The target is a putative secreted protein (Por secretion system target) from Maribacter.

Target sequence: MKKIYLLLLIVVSYTVSSQEDKNSFNNSGSEIAEFKLYPNPVSNGLVYITTKNNNEKEVIIYDVFGEIVLTNRINNKNLDVSRLVSGVYVVTVIENEKSTSRKLVVK

Starting binder sequence: DEEEELIRAAARRNPEKFRRFIERYFERRLRRARDDEELRRRRERLLRLLEEAPDNPEAVREMAEMMREEGRRSPALGLAFYFFAEELAAEN

Folding the sequences together gives this model.
Amino acid sequence: MKKIYLLLLIVVSYTVSSQEDKNSFNNSGSEIAEFKLYPNPVSNGLVYITTKNNNEKEVIIYDVFGEIVLTNRINNKNLDVSRLVSGVYVVTVIENEKSTSRKLVVK
Amino acid sequence: DEEEELIRAAARRNPEKFRRFIERYFERRLRRARDDEELRRRRERLLRLLEEAPDNPEAVREMAEMMREEGRRSPALGLAFYFFAEELAAEN
């Protein structure tokens, strides 16, 4: 029972070094350096996003069904999420053609 | 298979919330693609399997494949499914 051709398929199919991470859907591609998103969970409608370079960021928030529920372009660290109902969300942030996605829990 | 284990854990932890999520997932998908016969048949089969048992092995396998398909089309959609299952599996 050899997994050798399976391993070769995985390598050929594409690797940006995401197999050792918590899950294969996270951190695929060019991740933003020193990315932080806090507080998480958030309870007062205000989330901070900081990165190493702190340049302008595009923020896209999806609900658990994959629908976009918020988009914003921010040039500081402040992201207002006060109109999101309690739940689990995916936050995708794009800065200088690099992207990072994180779970956001809104209380 | 990591996705299958996660989905199985979520389904076992809270079968009612998990089933409701699956129903709403298809409801939203079919609203955008109301003429998709394959999607409609997939929903019917999956819900029937879940009626037999909340963690029906074939249903779990099917849902893991759905999650991977969504991730290939849109990483954010795959992550959304994964994060919901993760939160449900960790619920007390």

All structures and outcomes here are computed, and none has been tested experimentally.

## Variant 1: M67V/E87I

M67V/E87I is predicted to weaken binding relative to the starting design, the first parent. Binder E87 lies against target V88 and forms a salt bridge with target K103, while M67 has no consistent contact. The variant cannot be placed reliably. Isoleucine cannot pair with lysine, a plausible cause, though M67V may contribute.

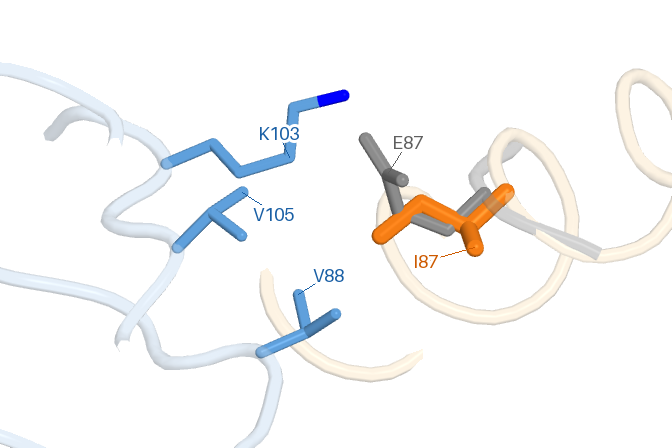
E87I overlaid on the parent's pose near target V88, K103 and V105, with the old side chain gray, the new one orange and target residues blue. These views use one predicted model apiece and draw its polar contacts as dashes; the discussion ignores those that don't recur across predictions.

## Variant 2: E86N

With E86N, the binder is less likely to bind, by the model. E86, on binder helix 5, also pairs with target K103. Asparagine is shorter and uncharged, and the pose becomes uncertain, suggesting that the neighboring E87 cannot compensate.

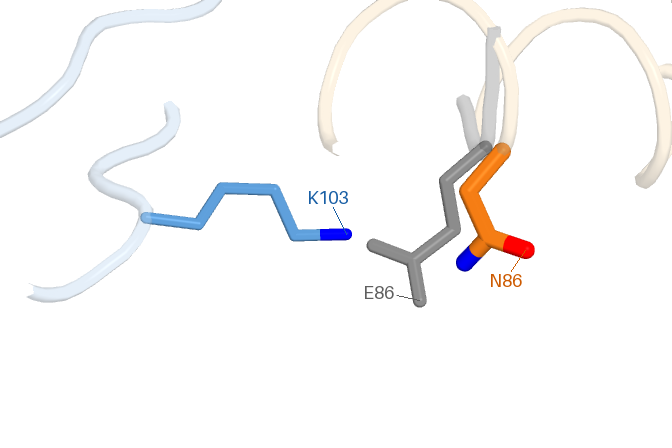
E86N overlaid on the parent's pose beside target K103.

## Variant 3: G71F/L77A

G71F/L77A is predicted to strengthen binding greatly and becomes the parent. In binder helix 4, G71 has no regular contact, whereas F71 grazes target F25. In helix 5, L77 rests on target G66, which A77 only brushes. These light contacts do not explain so large a gain, and neither mutation can be credited separately.

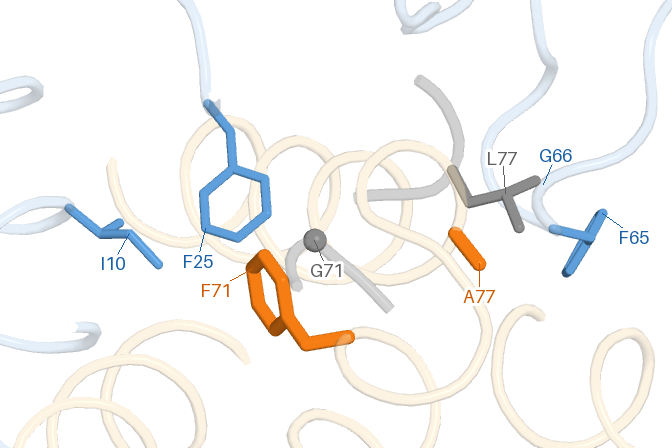
G71F and L77A with target I10, F25, F65 and G66.

## Variant 4: E3L

E3L is predicted to be strongly deleterious. Neither glutamate nor leucine at this position in binder helix 1 holds a target contact, yet the pose moves. The contacts offer no explanation.

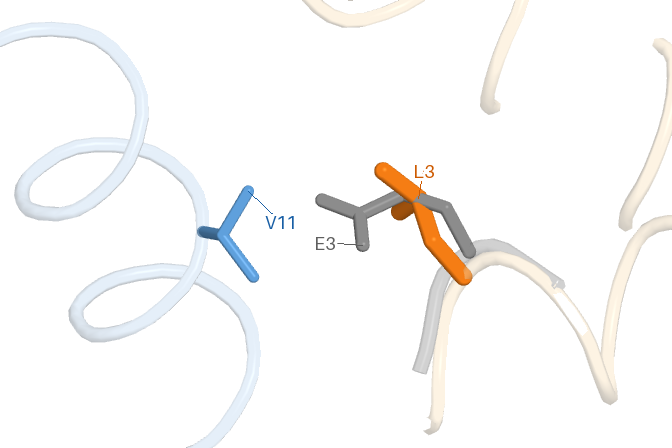
E3L near target V11, with the parent overlaid on the new pose.

## Variant 5: Y25F/F83L

The model rates Y25F/F83L far less likely to bind. In the parent, binder Y25 sits against target F65, and binder F83 spans target Y14, V90, R102 and K103. No dependable pose remains. Y25F removes only a hydroxyl while F83L removes a whole aromatic ring, making F83L the likelier cause, though the pair cannot establish that.

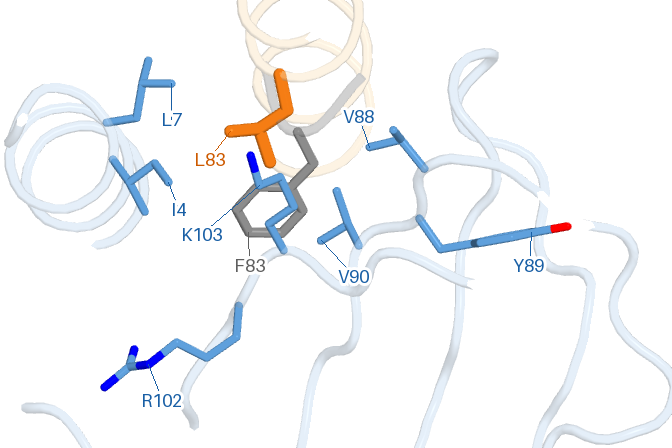
F83L with target residues including V88, V90, R102 and K103.

## Variant 6: F71L/E87L

Predicted binding weakens sharply with F71L/E87L, and the binder's placement becomes unclear. The parent's F71 only skims target F25, while its E87 lies along target V88, K103 and V105 and pairs with the lysine's charge. Leucine could suit the valines but cannot make the salt bridge. Losing the F71 ring may also matter.

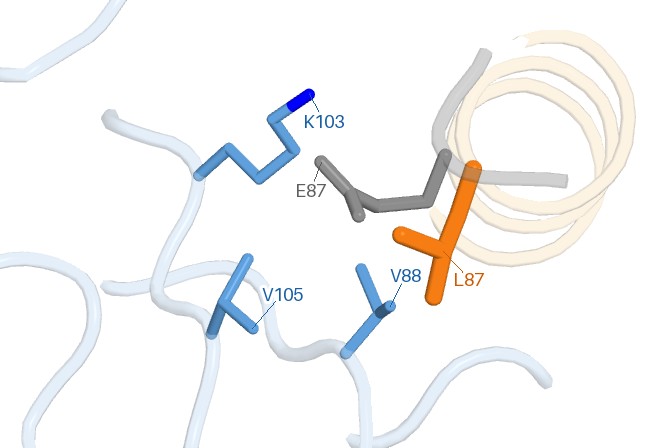
E87L overlaid on the parent's pose near target V88, K103 and V105.

## Variant 7: R28E

R28E makes the binder much less likely to bind, by the model. From binder helix 2, R28 forms a salt bridge with target D63 and leans on target F65. Glutamate brings a negative charge to a loop already carrying D63 and E67, so repulsion probably explains why no convincing pose emerges.

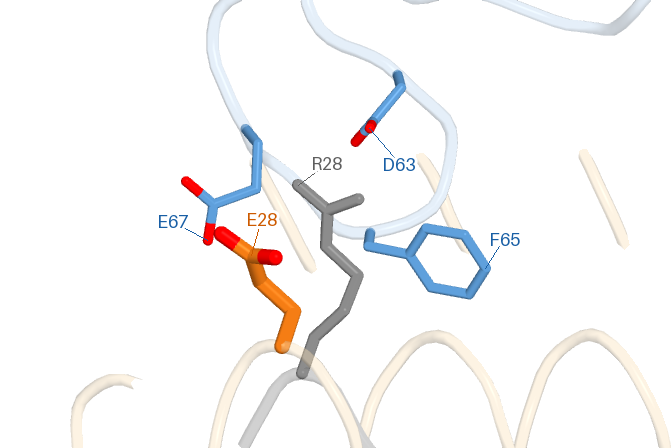
R28E overlaid on the parent's pose near target D63, F65 and E67.

## Variant 8: E2I/E87S

E2I/E87S is predicted to be highly deleterious, leaving the pose unresolved. Binder E2 has no stable contact. Serine at 87 lacks both the charge for target K103 and the length to cover V88 and V105. Lost charge is common to the isoleucine, leucine and serine replacements, although each comes with a second mutation.

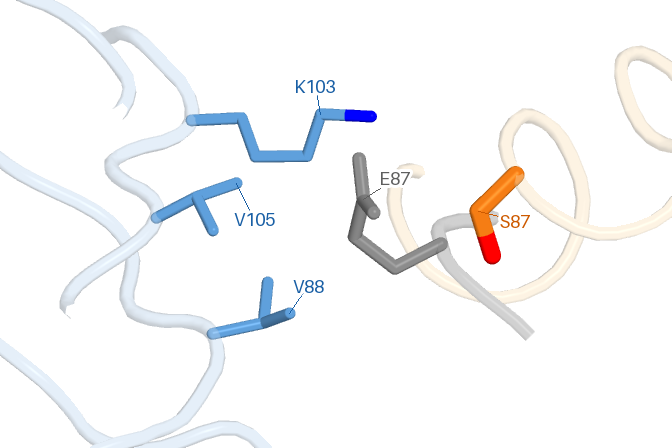
E87S with target V88, K103 and V105.

## Variant 9: L79D/A80G

L79D/A80G is predicted to be beneficial and is carried forward. Binder L79 contacts target Y14 and V90, while D79 keeps only V90. A80 presses on target V64, whereas G80 lightly touches V64 and V90. The pose shifts, and binder F81 gains a backbone-to-backbone hydrogen bond with V64. Removing the methyl group may let the backbones approach, but this variant does not separate the two mutations.

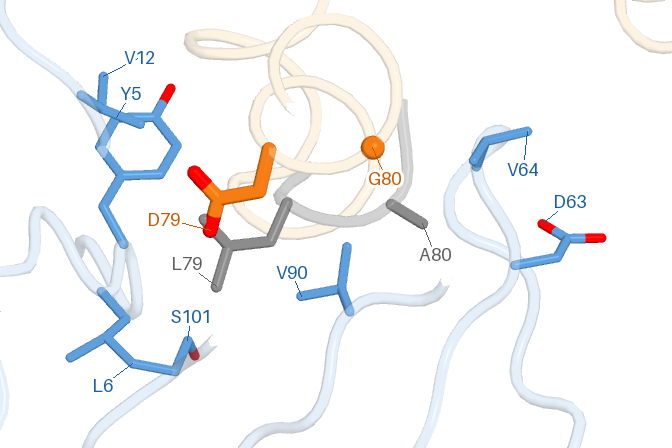
L79D and A80G with target residues including D63, V64 and V90.

## Variant 10: P75F/F83Y

P75F/F83Y is expected to weaken binding substantially. Binder P75 has no persistent contact in the parent, while F83 lies on target V90, R102 and K103. The variant finds no trustworthy pose. Tyrosine's hydroxyl may fit this snug site poorly, or replacing proline may disturb helix 5.

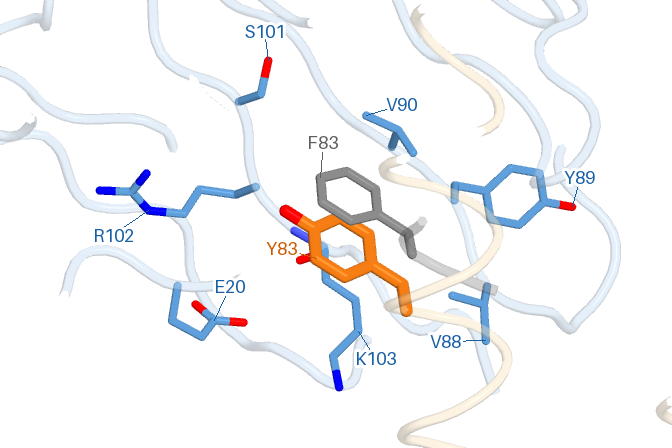
F83Y with target residues including V90, R102 and K103.

## Variant 11: D1G

D1G is predicted to be neutral, and the parent is kept. The pose shifts, but neither residue at the binder's N-terminus engages the target consistently.

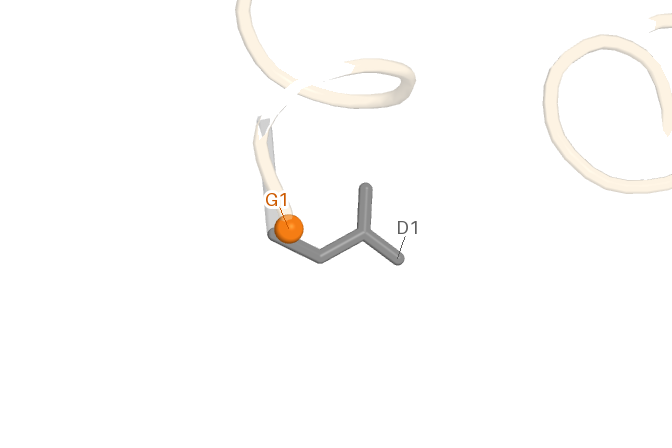
D1G with the parent overlaid on the new pose and no target residue close enough to draw.

## Variant 12: F83L

F83L alone leaves the binder far less likely to bind, by the model, and without a reliable pose. Leucine is still hydrophobic, so greasiness is apparently insufficient. A broad, flat ring seems necessary to cover target V90 and the nonpolar parts of R102 and K103.

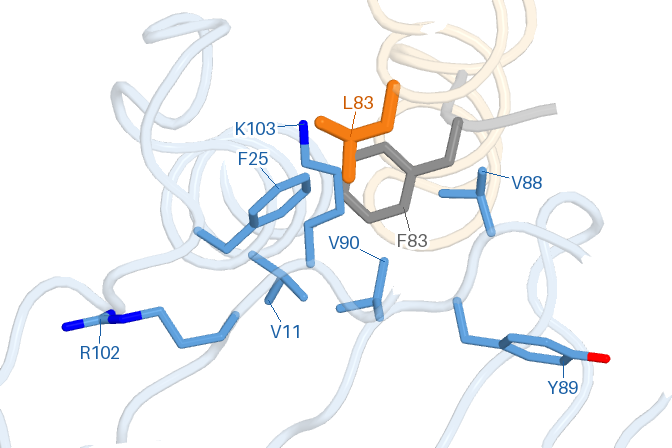
F83L with target residues including V88, V90, R102 and K103.

## Variant 13: A77P/F83L

For A77P/F83L, the prediction is much weaker binding, with no credible placement. Binder A77 just reaches target V64, F65 and G66, and proline could distort the helix there. However, F83L already causes a large predicted loss alone, so the proline's effect is unknown.

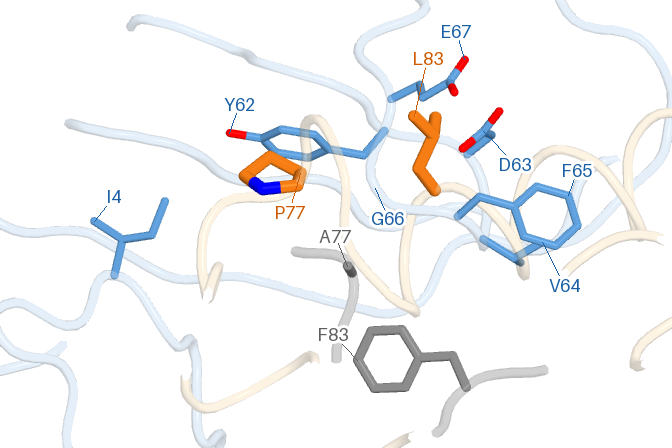
A77P/F83L overlaid on the parent's pose, with target residues including V64, F65 and G66.

## Variant 14: R73Y/F83D

R73Y/F83D is predicted to be severely deleterious, and the pose is again uncertain. Binder R73 makes only glancing contact with target F65. Aspartate at 83 might seem to complement target R102 and K103, but it gives up the ring's packing on them and on V90. That loss is the probable cause, though R73Y is not tested alone.

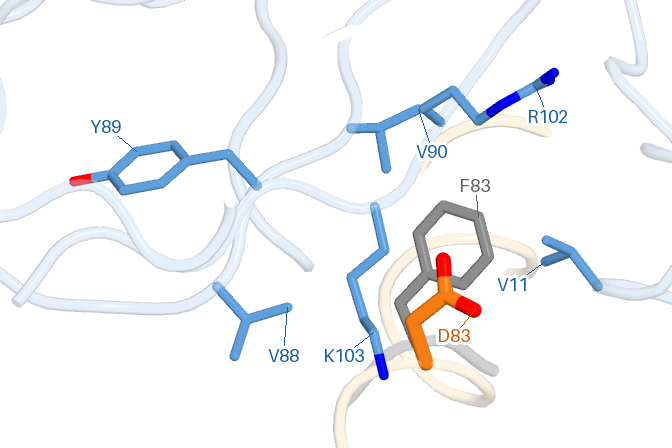
F83D overlaid on the parent's pose near target V90, R102 and K103.

## Variant 15: D79L

D79L is predicted to strengthen binding and gives the new parent. The pose adjusts, and both residues contact target V90, but leucine is presumably a better partner for valine than a charged group. This reversion leaves A80G as the only surviving change from variant 9, which points to glycine as the source of that gain.

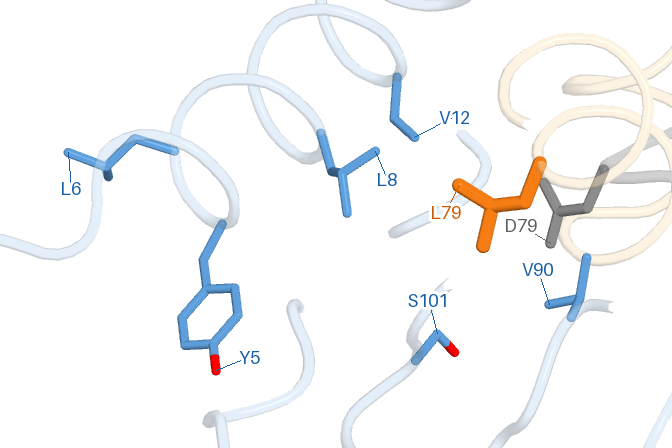
D79L with target residues including V12, V90 and S101.

## Variant 16: R72N

R72N leaves predicted binding essentially unchanged and is not adopted. Neither side chain at this helix 4 position maintains a target contact. The pose moves and binder R28 gains a salt bridge with target E67, without evident benefit.

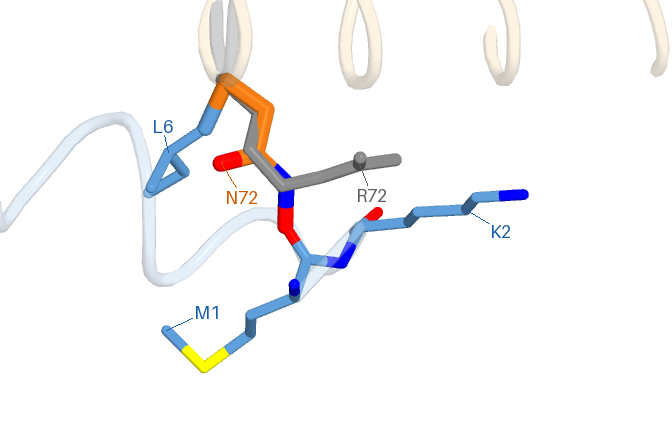
R72N near target M1, K2 and L6, with the parent overlaid on the new pose.

## Variant 17: A76I/G80A

A76I/G80A is predicted to weaken binding markedly. Binder I76 contacts target Y62 as A76 does, and A80 rests on target V64, which G80 only grazes. The pose shifts, breaking both the L79 contact with target V90 and the F81 backbone hydrogen bond with V64. The added bulk probably holds helix 5 away from the target. This fits the benefit of G80, though I76 may share responsibility.

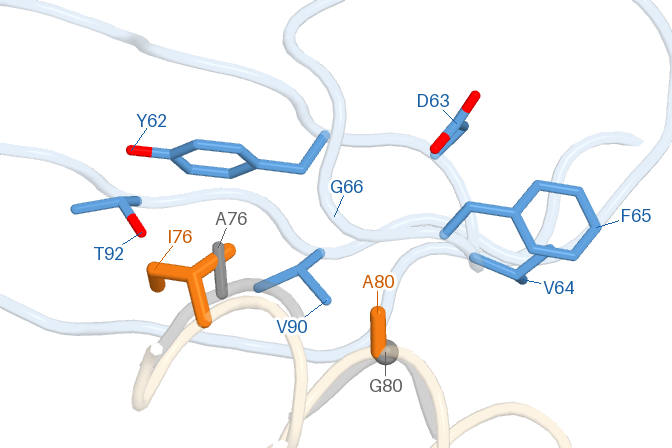
A76I and G80A with target residues including Y62, V64 and V90.

## The final design

The best design is variant 15, which differs from the start by G71F/L77A/A80G. By the model, it is far more likely to bind than the starting design and has a confident interface.

Final sequence: DEEEELIRAAARRNPEKFRRFIERYFERRLRRARDDEELRRRRERLLRLLEEAPDNPEAVREMAEMMREEFRRSPAAGLGFYFFAEELAAEN

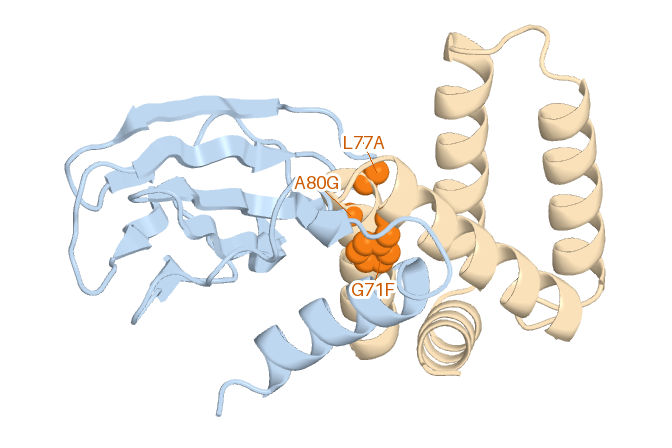
The final complex, with the target pale blue, the binder pale orange and side chains that differ from the start as orange spheres.

## What the target wants

The predictions favor aromatic cover for the target's V64 and F65, supplied by binder F21, Y25 and F84, with R24 also lying against F65. Beside them, binder position 28 should stay positive to meet target D63.

On the target's strands, they favor phenylalanine at binder 83 over V90, R102 and K103, and leucine at 79 against V90. Glutamates at 86 and 87 pair with target K103, with the evidence cleaner for 86.

Helix 5 appears to need a close approach. Glycine at 80 accompanies the backbone hydrogen bond from binder F81 to target V64, and the small A76 sits against target Y62. F71 and A77 are favored as a pair. In the final model, binder F71 rests on target V12 and binder P75 on target F25, though these contacts vary between poses.

The predictions argue against an acid at 28, removing the charges facing K103, replacing F83, or adding bulk at 76 and 80 together. Positions away from the interface also need checking, since D1G and R72N are neutral in the model but E3L is strongly deleterious.